The target is a helix-turn-helix domain-containing protein from Gammaproteobacteria, and the binder is a nanobody.

Target sequence: MSSRSEQMLGKKGRRMNDSFVMMPHHVLAHDNFKTLSPRATKFLMDLLAQFRGNNNGDLCATLKTMRERGWNSSDQLHKAKNELIEKDVIIVARQGGLNKANLYAVTWFPIDECKGKLDVAPTRTAPVNWKNRSSSPLVGAKGS

Starting binder sequence: EVQLVESGGGLVQAGGSLRLSCVASGIDIEKLQTAWYRQPPGNERDWVATIGPRFTLYADSVKGRFTVSRDNAKNTLYLQMNSLEPEDTATYYCWDVRNDIWGQGTLVTVSS

Computed backbone of the complex, before any changes:
Amino acid sequence: MSSRSEQMLGKKGRRMNDSFVMMPHHVLAHDNFKTLSPRATKFLMDLLAQFRGNNNGDLCATLKTMRERGWNSSDQLHKAKNELIEKDVIIVARQGGLNKANLYAVTWFPIDECKGKLDVAPTRTAPVNWKNRSSSPLVGAKGS
Amino acid sequence: EVQLVESGGGLVQAGGSLRLSCVASGIDIEKLQTAWYRQPPGNERDWVATIGPRFTLYADSVKGRFTVSRDNAKNTLYLQMNSLEPEDTATYYCWDVRNDIWGQGTLVTVSS
């Protein structure tokens, strides 16, 4: 029993007893990911710590939410967030406002419905094509 | 110092077209995620479309009829609205994610 179950869990020969977030190799290998600063990379990991497989779009990055993860500066959060936005790593799925935080989705998974909380519609496919090695605009964008 | 100014709204017959503009100053729109929202009379603000460096997203109600684009040389975001319906009547706003800045809005009225 155990031998077959362990072989079914991964090529590394180790069983996973906890949930996880997949990071596809084509995302990790893309120039937009490889050039992330350590700050933006840490920020991304802290967003992904909230991911549960069906909540892409409901990820929160307020200082209040991020404080327990070692963030103590709104300026540093803002800079990290903007770097991820500029490199198409995350999108804003709900615009915040009075007493509401922005909510974010990562761009290599489809956007989920998130119980109707989001401004944006759910998607069937990931909004950004990470398998395209070029940093040029993708199909559907206007401009150069 | 960042400002967004919408223009191009007006009265149009159902089935007609309009192109809205959102001119940015104090920020380079090319690298940013920018969105159009609209607020119908007496209702809450609804998301319309978002454009980022390498993606676009559209609300289901406007897919196939509206196209968002930008002209980086003019630092301007556009919303091309075709096949307009009375339900598209609203004040349209552009929003800059990075600075959390809204424009003043431009009114679009679609008559039957």

Every structure and every binding outcome reported here was computed from modelled complexes of the two chains; none was measured.

## Variant 1: Ile29→Leu and Lys31→Leu

Residues are numbered sequentially along each chain, and "the baseline" is the best design so far, at first the starting binder. In comparison to the baseline, the binder carrying Ile29→Leu and Lys31→Leu showed a predicted loss of affinity for the target. Both positions lie in CDR1. Residue 29 had no steady target contact before or after, and residue 31 stayed at the fringe of the target's Glu86. Replacing a positive charge with a greasy side chain near that acid may have hurt, though the contacts themselves hardly changed. The baseline was kept.

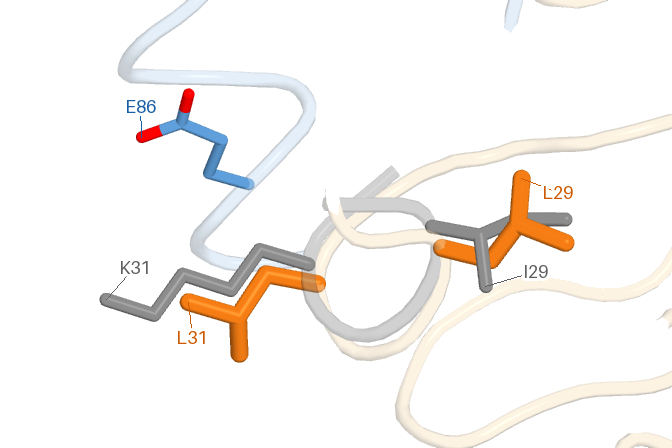
Close-up of Lys31→Leu and Ile29→Leu near target Glu86, with the old side chains in gray, the new ones in orange and the target in blue. The close-ups each come from a single predicted structure, whose polar contacts are dashed; only those that persist from model to model count as bonds in the text.

## Variant 2: Arg54→Pro and Leu57→Arg

Upon Arg54→Pro and Leu57→Arg, the modelled complex with the target formed far less readily. Both residues are in CDR2. In the baseline, Arg54 formed a salt bridge with the target's Asp88, hydrogen-bonded to it through its own backbone, and packed against Asp88 and Val128. Leu57 made only light contact with Ile91, Ile111, Thr123 and Pro127. The variant's placement was too uncertain to read new contacts. Proline has no charge to pair with Asp88, a likely part of the loss, but the effect of Leu57→Arg cannot be separated. Neither mutation was carried forward.

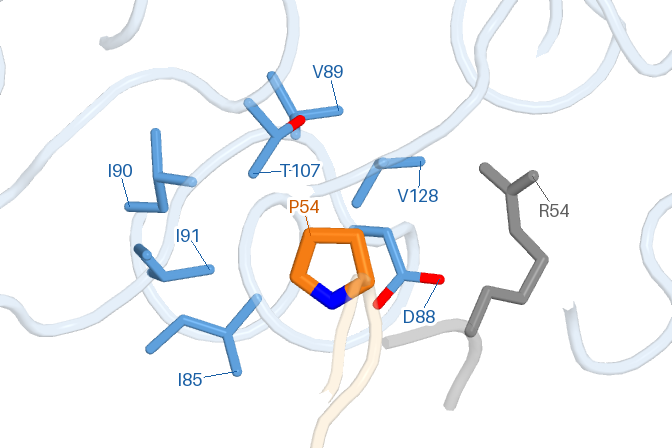
Close-up of Arg54→Pro, with the variant laid onto the earlier design's pose, beside target residues Asp88, Ile91 and Val128.

## Variant 3: Ile51→Leu and Thr56→Pro

Against the baseline, Ile51→Leu and Thr56→Pro likely lost on binding, with a large predicted drop. Both sit in CDR2. Ile51 had no steady contact with the target, whereas Thr56 packed against the target's Ala141. The model gave no dependable position for either replacement, so the contacts cannot explain the result. Proline's rigidity may have disturbed the loop, but that remains an inference, and the two mutations were not tested apart. The baseline remained in place.

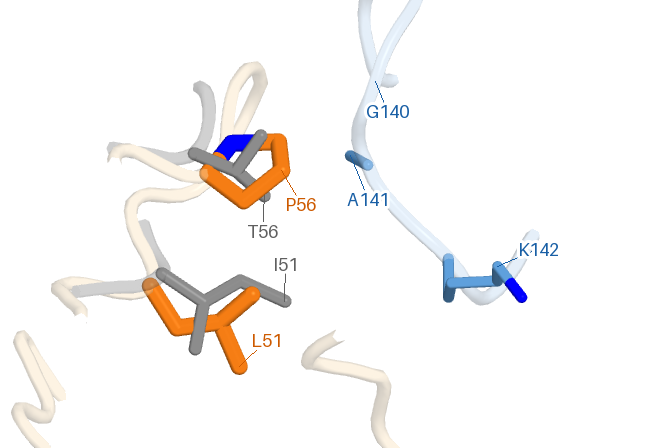
Close-up of Thr56→Pro and Ile51→Leu, with the variant laid onto the earlier design's pose, near target residues Gly140, Ala141 and Lys142.

## Variant 4: Thr56→Trp and Leu57→Phe

Predicted binding strength for the Thr56→Trp and Leu57→Phe variant seemed far lower than for the baseline. In CDR2, Thr56 had packed on the target's Ala141; Trp56 packed on Leu138 instead. Leu57, previously a light contact, became a Phe57 that packed on Ile91, Ile111 and Val120. The new contacts were hydrophobic and looked favorable, so they do not account for the drop. The added bulk of two aromatic rings may have carried a cost that a contact list does not show. The baseline did not change.

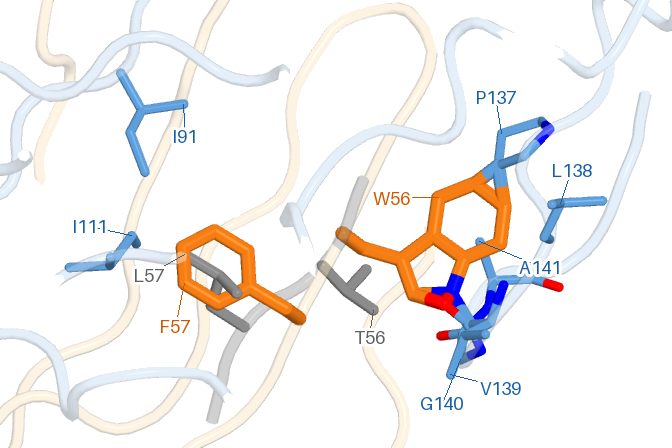
Close-up of Leu57→Phe and Thr56→Trp among target residues Ile91, Ile111, Leu138 and Ala141.

## Variant 5: Gln33→Arg and Pro53→Met

With the binder undergoing Gln33→Arg and Pro53→Met, its complex with the target was expected to form far less readily. Gln33, in CDR1, had packed on the target's Ile85 and Ile91, while its side chain hydrogen-bonded to the backbone of Ile90 and Val92. Pro53, in CDR2, had packed on Asp88. Neither new side chain could be placed with confidence. A larger, charged arginine probably suits the space beside two isoleucines less well than neutral glutamine, although Pro53→Met may have contributed. Both mutations were dropped.

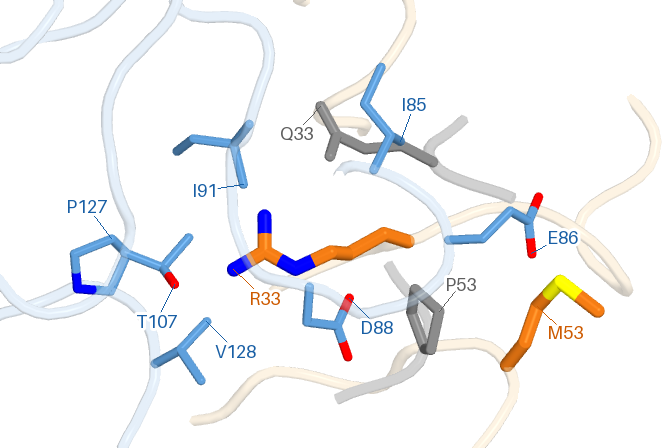
Close-up of Gln33→Arg and Pro53→Met near target residues Ile85, Asp88, Ile91 and Val128.

## Variant 6: Pro53→Thr and Arg54→Phe

Bottom line on Pro53→Thr and Arg54→Phe: predicted binding was about unchanged. In CDR2, Pro53 had packed on the target's Asp88. Thr53 packed on Pro137 and gained hydrogen bonds, from its side chain to the backbone of Glu86 and from its own backbone to Asp88 and Leu138. Phe54 gave up arginine's salt bridge with Asp88 but kept the backbone hydrogen bond and packed on Asp88, Ser135, Ser136 and Pro137. The new packing and hydrogen bonds may have offset the lost charge pair. With no gain, the baseline was retained.

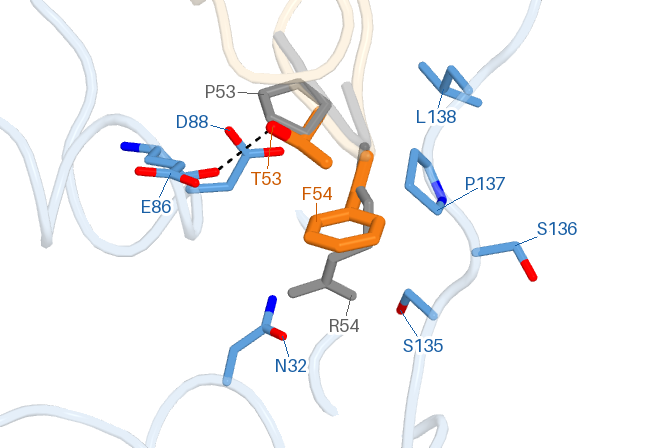
Close-up of Arg54→Phe and Pro53→Thr near target residues Glu86, Asp88, Pro137 and Leu138.

## Variant 7: Arg54→Lys and Arg98→Lys

In comparison to the baseline, the binder carrying Arg54→Lys and Arg98→Lys showed a predicted loss of affinity for the target. At CDR2 position 54, lysine kept the backbone hydrogen bond to the target's Asp88 but lost the salt bridge and the packing on Asp88 and Val128. At CDR3 position 98, lysine retained arginine's packing on Asn82 and its salt bridge with Glu86. The contacts therefore point toward residue 54 as the likelier source of the loss, without proving it. Neither lysine was adopted.

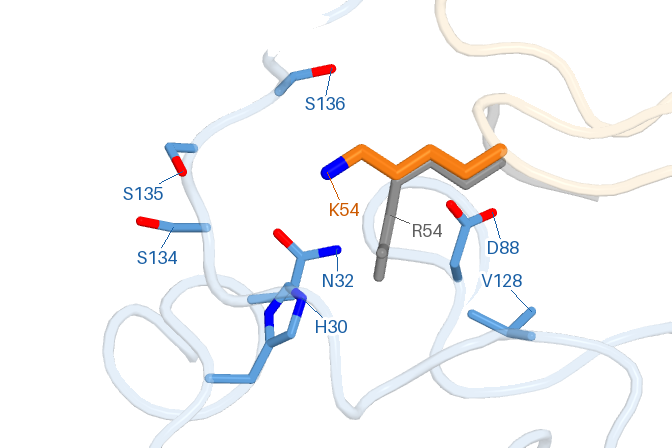
Close-up of Arg54→Lys near target residues Asp88, Val128 and Ser135.

## Variant 8: Lys31→Leu and Leu32→Val

Upon Lys31→Leu and Leu32→Val, the complex with the target was predicted to form less readily. In CDR1, residue 31 brushed the target's Glu86 before and after the change, and residue 32 had no steady target contact in either form. Nearby, Gln33 gained a hydrogen bond to Asp88, which evidently did not compensate. Loss of lysine's positive charge near Glu86 is a possible reason, but the contacts do not settle the matter. The baseline stood.

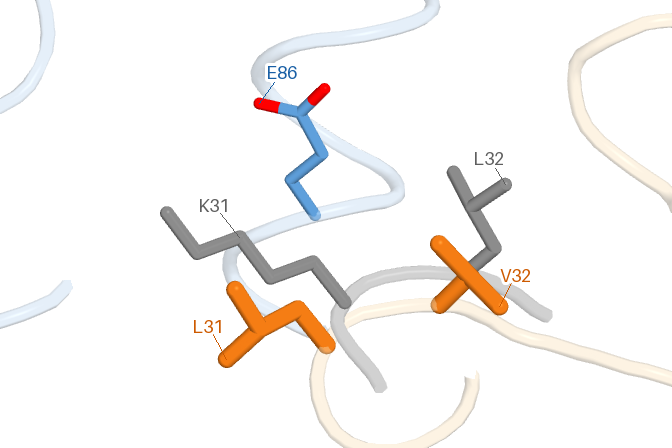
Close-up of Lys31→Leu and Leu32→Val near target Glu86.

## Variant 9: Ile51→Thr and Arg98→Tyr

Against the baseline, Ile51→Thr and Arg98→Tyr likely lost on binding, by a wide predicted margin. Residue 51, in CDR2, touched nothing steadily on the target before or after. In CDR3, Arg98 had packed on the target's Asn82 and formed a salt bridge with Glu86; Tyr98 kept only the packing. Tyrosine is uncharged, so the missing charge pair probably contributed, though a separate effect of Ile51→Thr cannot be excluded. Both mutations were set aside.

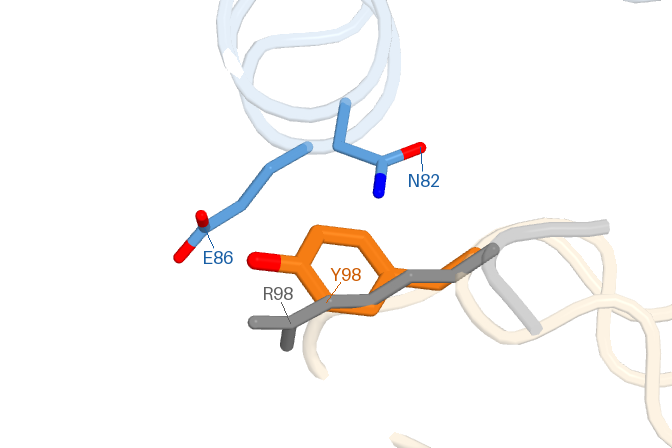
Close-up of Arg98→Tyr near target residues Asn82 and Glu86.

## Variant 10: Thr56→His and Trp95→Tyr

Predicted binding strength for the Thr56→His and Trp95→Tyr variant seemed lower than for the baseline. In CDR2, Thr56 had packed on the target's Ala141, while His56 made no steady contact. In CDR3, Trp95 had packed on Val92 and Gln95; Tyr95 kept only Gln95. Arg98 gained packing on Glu86. Tyrosine's smaller ring may cover less of this surface than tryptophan's, but the loss at residue 56 could matter as well. The baseline was unchanged.

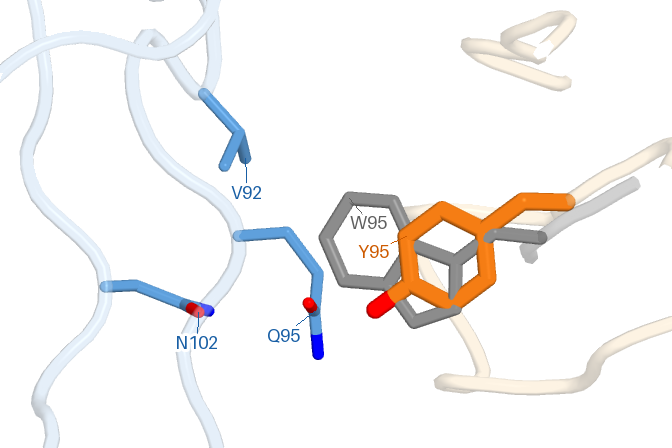
Close-up of Trp95→Tyr near target residues Val92, Gln95 and Asn102.

## Variant 11: Arg54→Tyr and Asp100→Glu

With the binder undergoing Arg54→Tyr and Asp100→Glu, its complex with the target was expected to form far less readily. In CDR2, Tyr54 kept the backbone hydrogen bond to the target's Asp88, packed on Asp88, Ser135, Ser136 and Pro137, and added a side-chain hydrogen bond to the backbone of Ser135. It lost arginine's salt bridge. In CDR3, Asp100 had only grazed Gln95, whereas Glu100 hydrogen-bonded to Asn102. Losing the charge pair may have hurt, but the several gains leave the size of the drop unexplained. Neither mutation was kept.

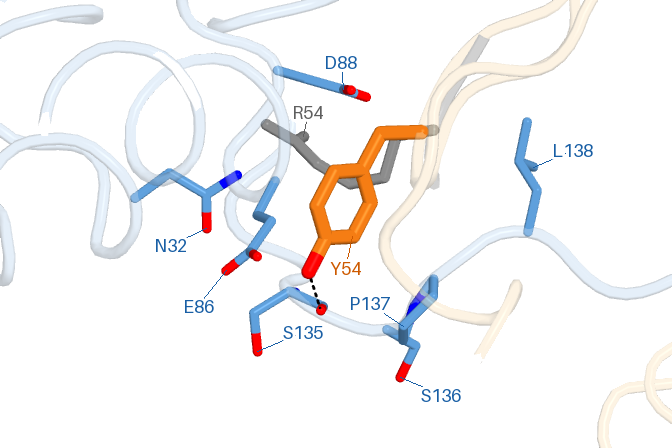
Close-up of Arg54→Tyr near target residues Asp88, Ser135, Ser136 and Pro137.

## Variant 12: Ile29→Val and Arg98→Lys

Bottom line on Ile29→Val and Arg98→Lys: improved predicted binding. Residue 29, in CDR1, lacked steady target contact in both forms. In CDR3, Lys98 preserved arginine's salt bridge with the target's Glu86 and its packing on Asn82, and also packed on Glu86. Neighboring Val97 gained packing on Ile85. Lysine keeps the positive charge that suits this acidic spot, which may be why the exchange was tolerated; the share due to Ile29→Val is unknown. Both mutations were carried forward into a new baseline.

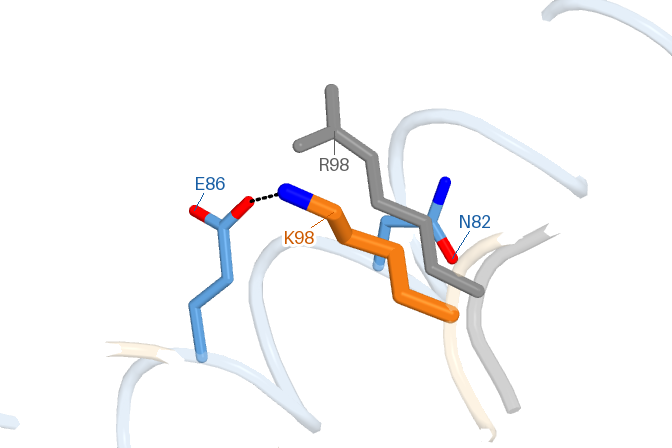
Close-up of Arg98→Lys near target residues Asn82 and Glu86.

## Variant 13: Leu57→His and Lys98→Thr

In comparison to the new baseline, the binder carrying Leu57→His and Lys98→Thr showed a predicted loss of affinity for the target. In CDR2, His57 packed on the target's Val120, Ala121 and Thr123, and its side chain hydrogen-bonded to the backbone of Ala121. In CDR3, Thr98 still packed on Asn82 and gained a backbone hydrogen bond to Lys81, but the salt bridge with Glu86 was gone. Packing by Tyr37, Phe55 and Val97 also thinned. Loss of the charge at residue 98 is a plausible cause, though not an isolated one. The baseline held.

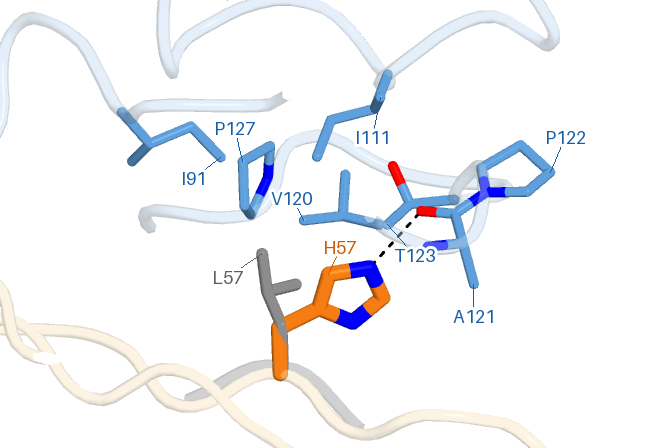
Close-up of Leu57→His near target residues Val120, Ala121, Thr123 and Pro127.

## Variant 14: Leu57→Val and Tyr58→Trp

Upon Leu57→Val and Tyr58→Trp, the complex with the target was predicted to form far less readily. Both residues are in CDR2. Val57 remained a light contact, touching Val120, Thr123 and Pro127, while residue 58 went from grazing the target's Ala121 to no steady contact. Elsewhere, Pro53 and Arg70 lost hydrogen bonds to the backbone of Leu138, and Arg54 no longer packed on Val128. The larger tryptophan may have shifted the loop, but the pair cannot be untangled. The mutations were rejected.

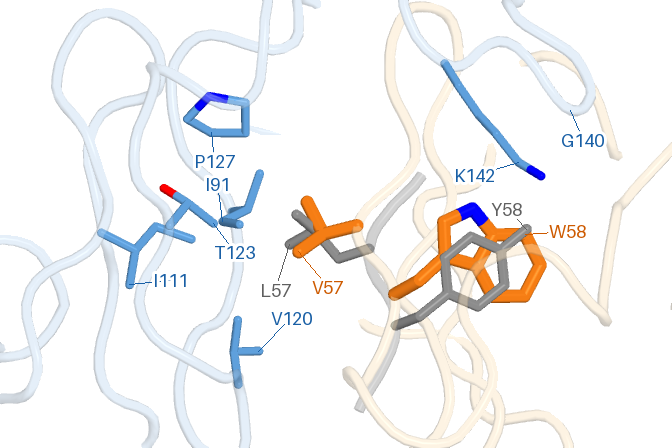
Close-up of Leu57→Val and Tyr58→Trp near target residues Val120, Thr123 and Pro127.

## Variant 15: Ile51→Val and Phe55→Leu

Against the baseline, Ile51→Val and Phe55→Leu likely lost on predicted binding. In CDR2, residue 51 again had no steady target contact in either form. Leu55 packed on the same target residues as Phe55: Asp88, Ile91 and Val128. Leu57 gained packing on Pro127, but Pro53 and Arg70 lost their hydrogen bonds to the backbone of Leu138. Leucine lacks phenylalanine's flat aromatic ring and may fill the site less well. The baseline stayed as it was.

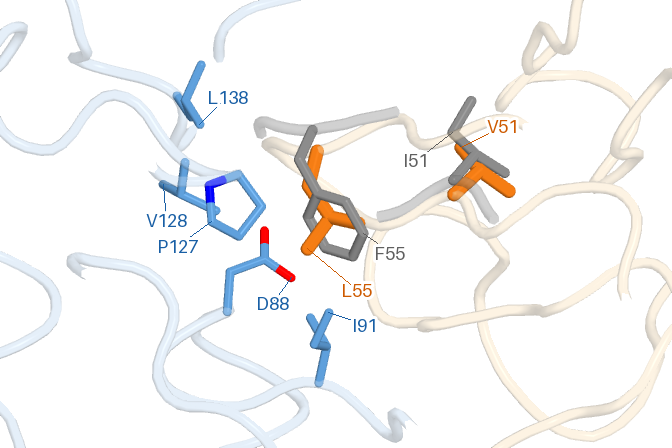
Close-up of Phe55→Leu and Ile51→Val near target residues Asp88, Ile91 and Val128.

## Variant 16: Val29→Leu and Lys98→Arg

Predicted binding strength for the Val29→Leu and Lys98→Arg variant seemed lower than for the baseline. Residue 29, in CDR1, had no steady target contact either way. In CDR3, Arg98 kept the salt bridge with the target's Glu86 and the packing on Asn82, but not the packing on Glu86. Tyr37 also lost its packing on Gln95. Both residues carry a positive charge, so charge alone does not explain the difference, and residue 29 may have played a part. Val29 and Lys98 were retained.

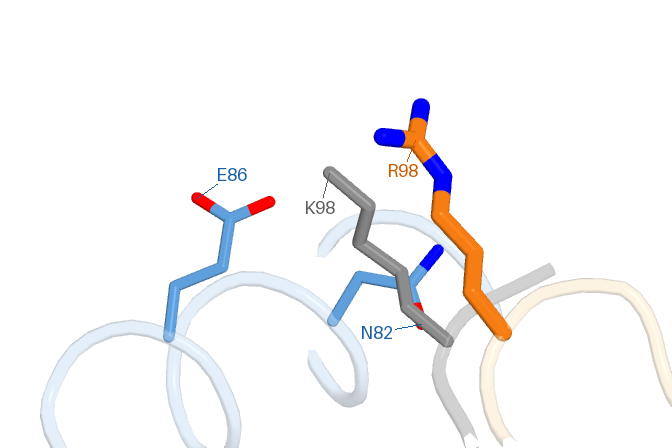
Close-up of Lys98→Arg near target residues Asn82 and Glu86.

## Variant 17: Lys31→Tyr and Thr34→Val

With the binder undergoing Lys31→Tyr and Thr34→Val, its complex with the target was expected to form more readily. In CDR1, Lys31 had barely reached the target's Glu86, whereas Tyr31 packed on Pro137. Residue 34 had no steady target contact before or after. Pro53 also gained packing on Pro137, while Val97 lost its packing on Ile85. An aromatic ring against proline is a plausible source of the gain, although Thr34→Val was not tested alone. Both mutations were carried into the baseline.

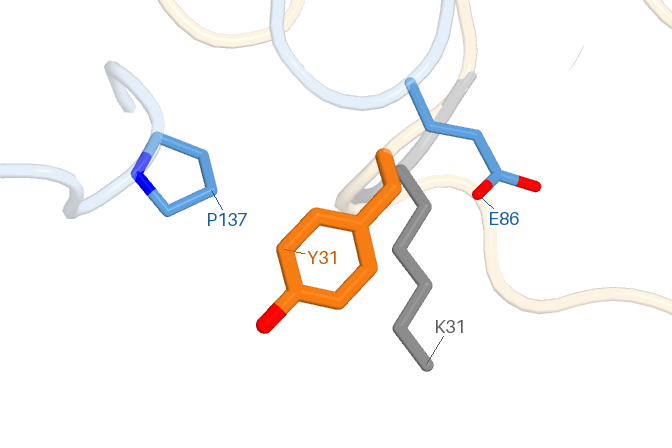
Close-up of Lys31→Tyr near target residues Glu86 and Pro137.

## Variant 18: Pro53→Asn and Phe55→Val

Bottom line on Pro53→Asn and Phe55→Val: much poorer predicted binding. In CDR2, Pro53 had packed on the target's Asp88 and Pro137 and shared a backbone hydrogen bond with Leu138; Asn53 made only a backbone hydrogen bond to Asp88. Val55 packed on Ile91, Pro127 and Val128 but no longer on Asp88. Arg54 lost its salt bridge with Asp88, and Glu30 its packing on Pro137. Valine's smaller side chain may have filled the site poorly, with Pro53→Asn a possible contributor. The baseline was left intact.

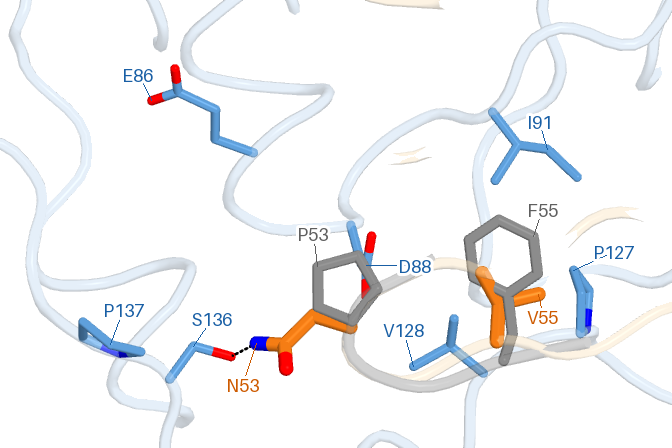
Close-up of Phe55→Val and Pro53→Asn near target residues Asp88, Ile91, Val128 and Pro137.

## The final design

The overall best was the baseline from variant 17, carrying Ile29→Val, Lys31→Tyr, Thr34→Val and Arg98→Lys. It was predicted to bind far better than the starting binder.

Final binder sequence: EVQLVESGGGLVQAGGSLRLSCVASGIDVEYLQVAWYRQPPGNERDWVATIGPRFTLYADSVKGRFTVSRDNAKNTLYLQMNSLEPEDTATYYCWDVKNDIWGQGTLVTVSS

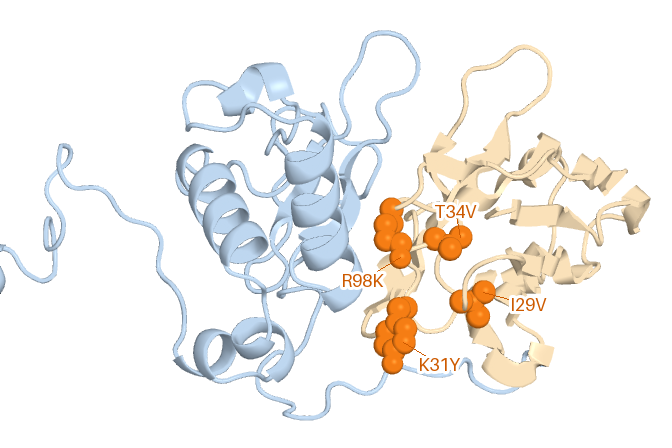
The whole final complex, with the target in pale blue, the binder in pale orange and the side chains that differ from the start as orange spheres.

## What this target wants from a binder

The predictions favor a positive charge at residue 98 to meet the target's Glu86. Uncharged replacements fell back, each alongside another mutation; lysine appeared in the better designs, but its advantage over arginine was never isolated. At residue 54, arginine pairs with Asp88. Lysine, tyrosine and proline accompanied losses, while phenylalanine held level only together with Pro53→Thr.

Around these charges, the model favors snug, mostly hydrophobic contact: an aromatic ring at residue 31 against Pro137, phenylalanine at 55 over Asp88, Ile91 and Val128, and tryptophan at 95 on Val92 and Gln95. Gln33 serves best as a neutral, polar residue reaching the backbone of Ile90 and Val92. Pro53 is best left alone, though threonine was tolerated beside Phe54.

Changes to avoid, on present evidence, include leucine at 31 and any tested replacement at 51, 56 or 57. All were tried in pairs, so the blame is shared. Several of them added contacts and still lost, a reminder that more contacts need not mean stronger predicted binding.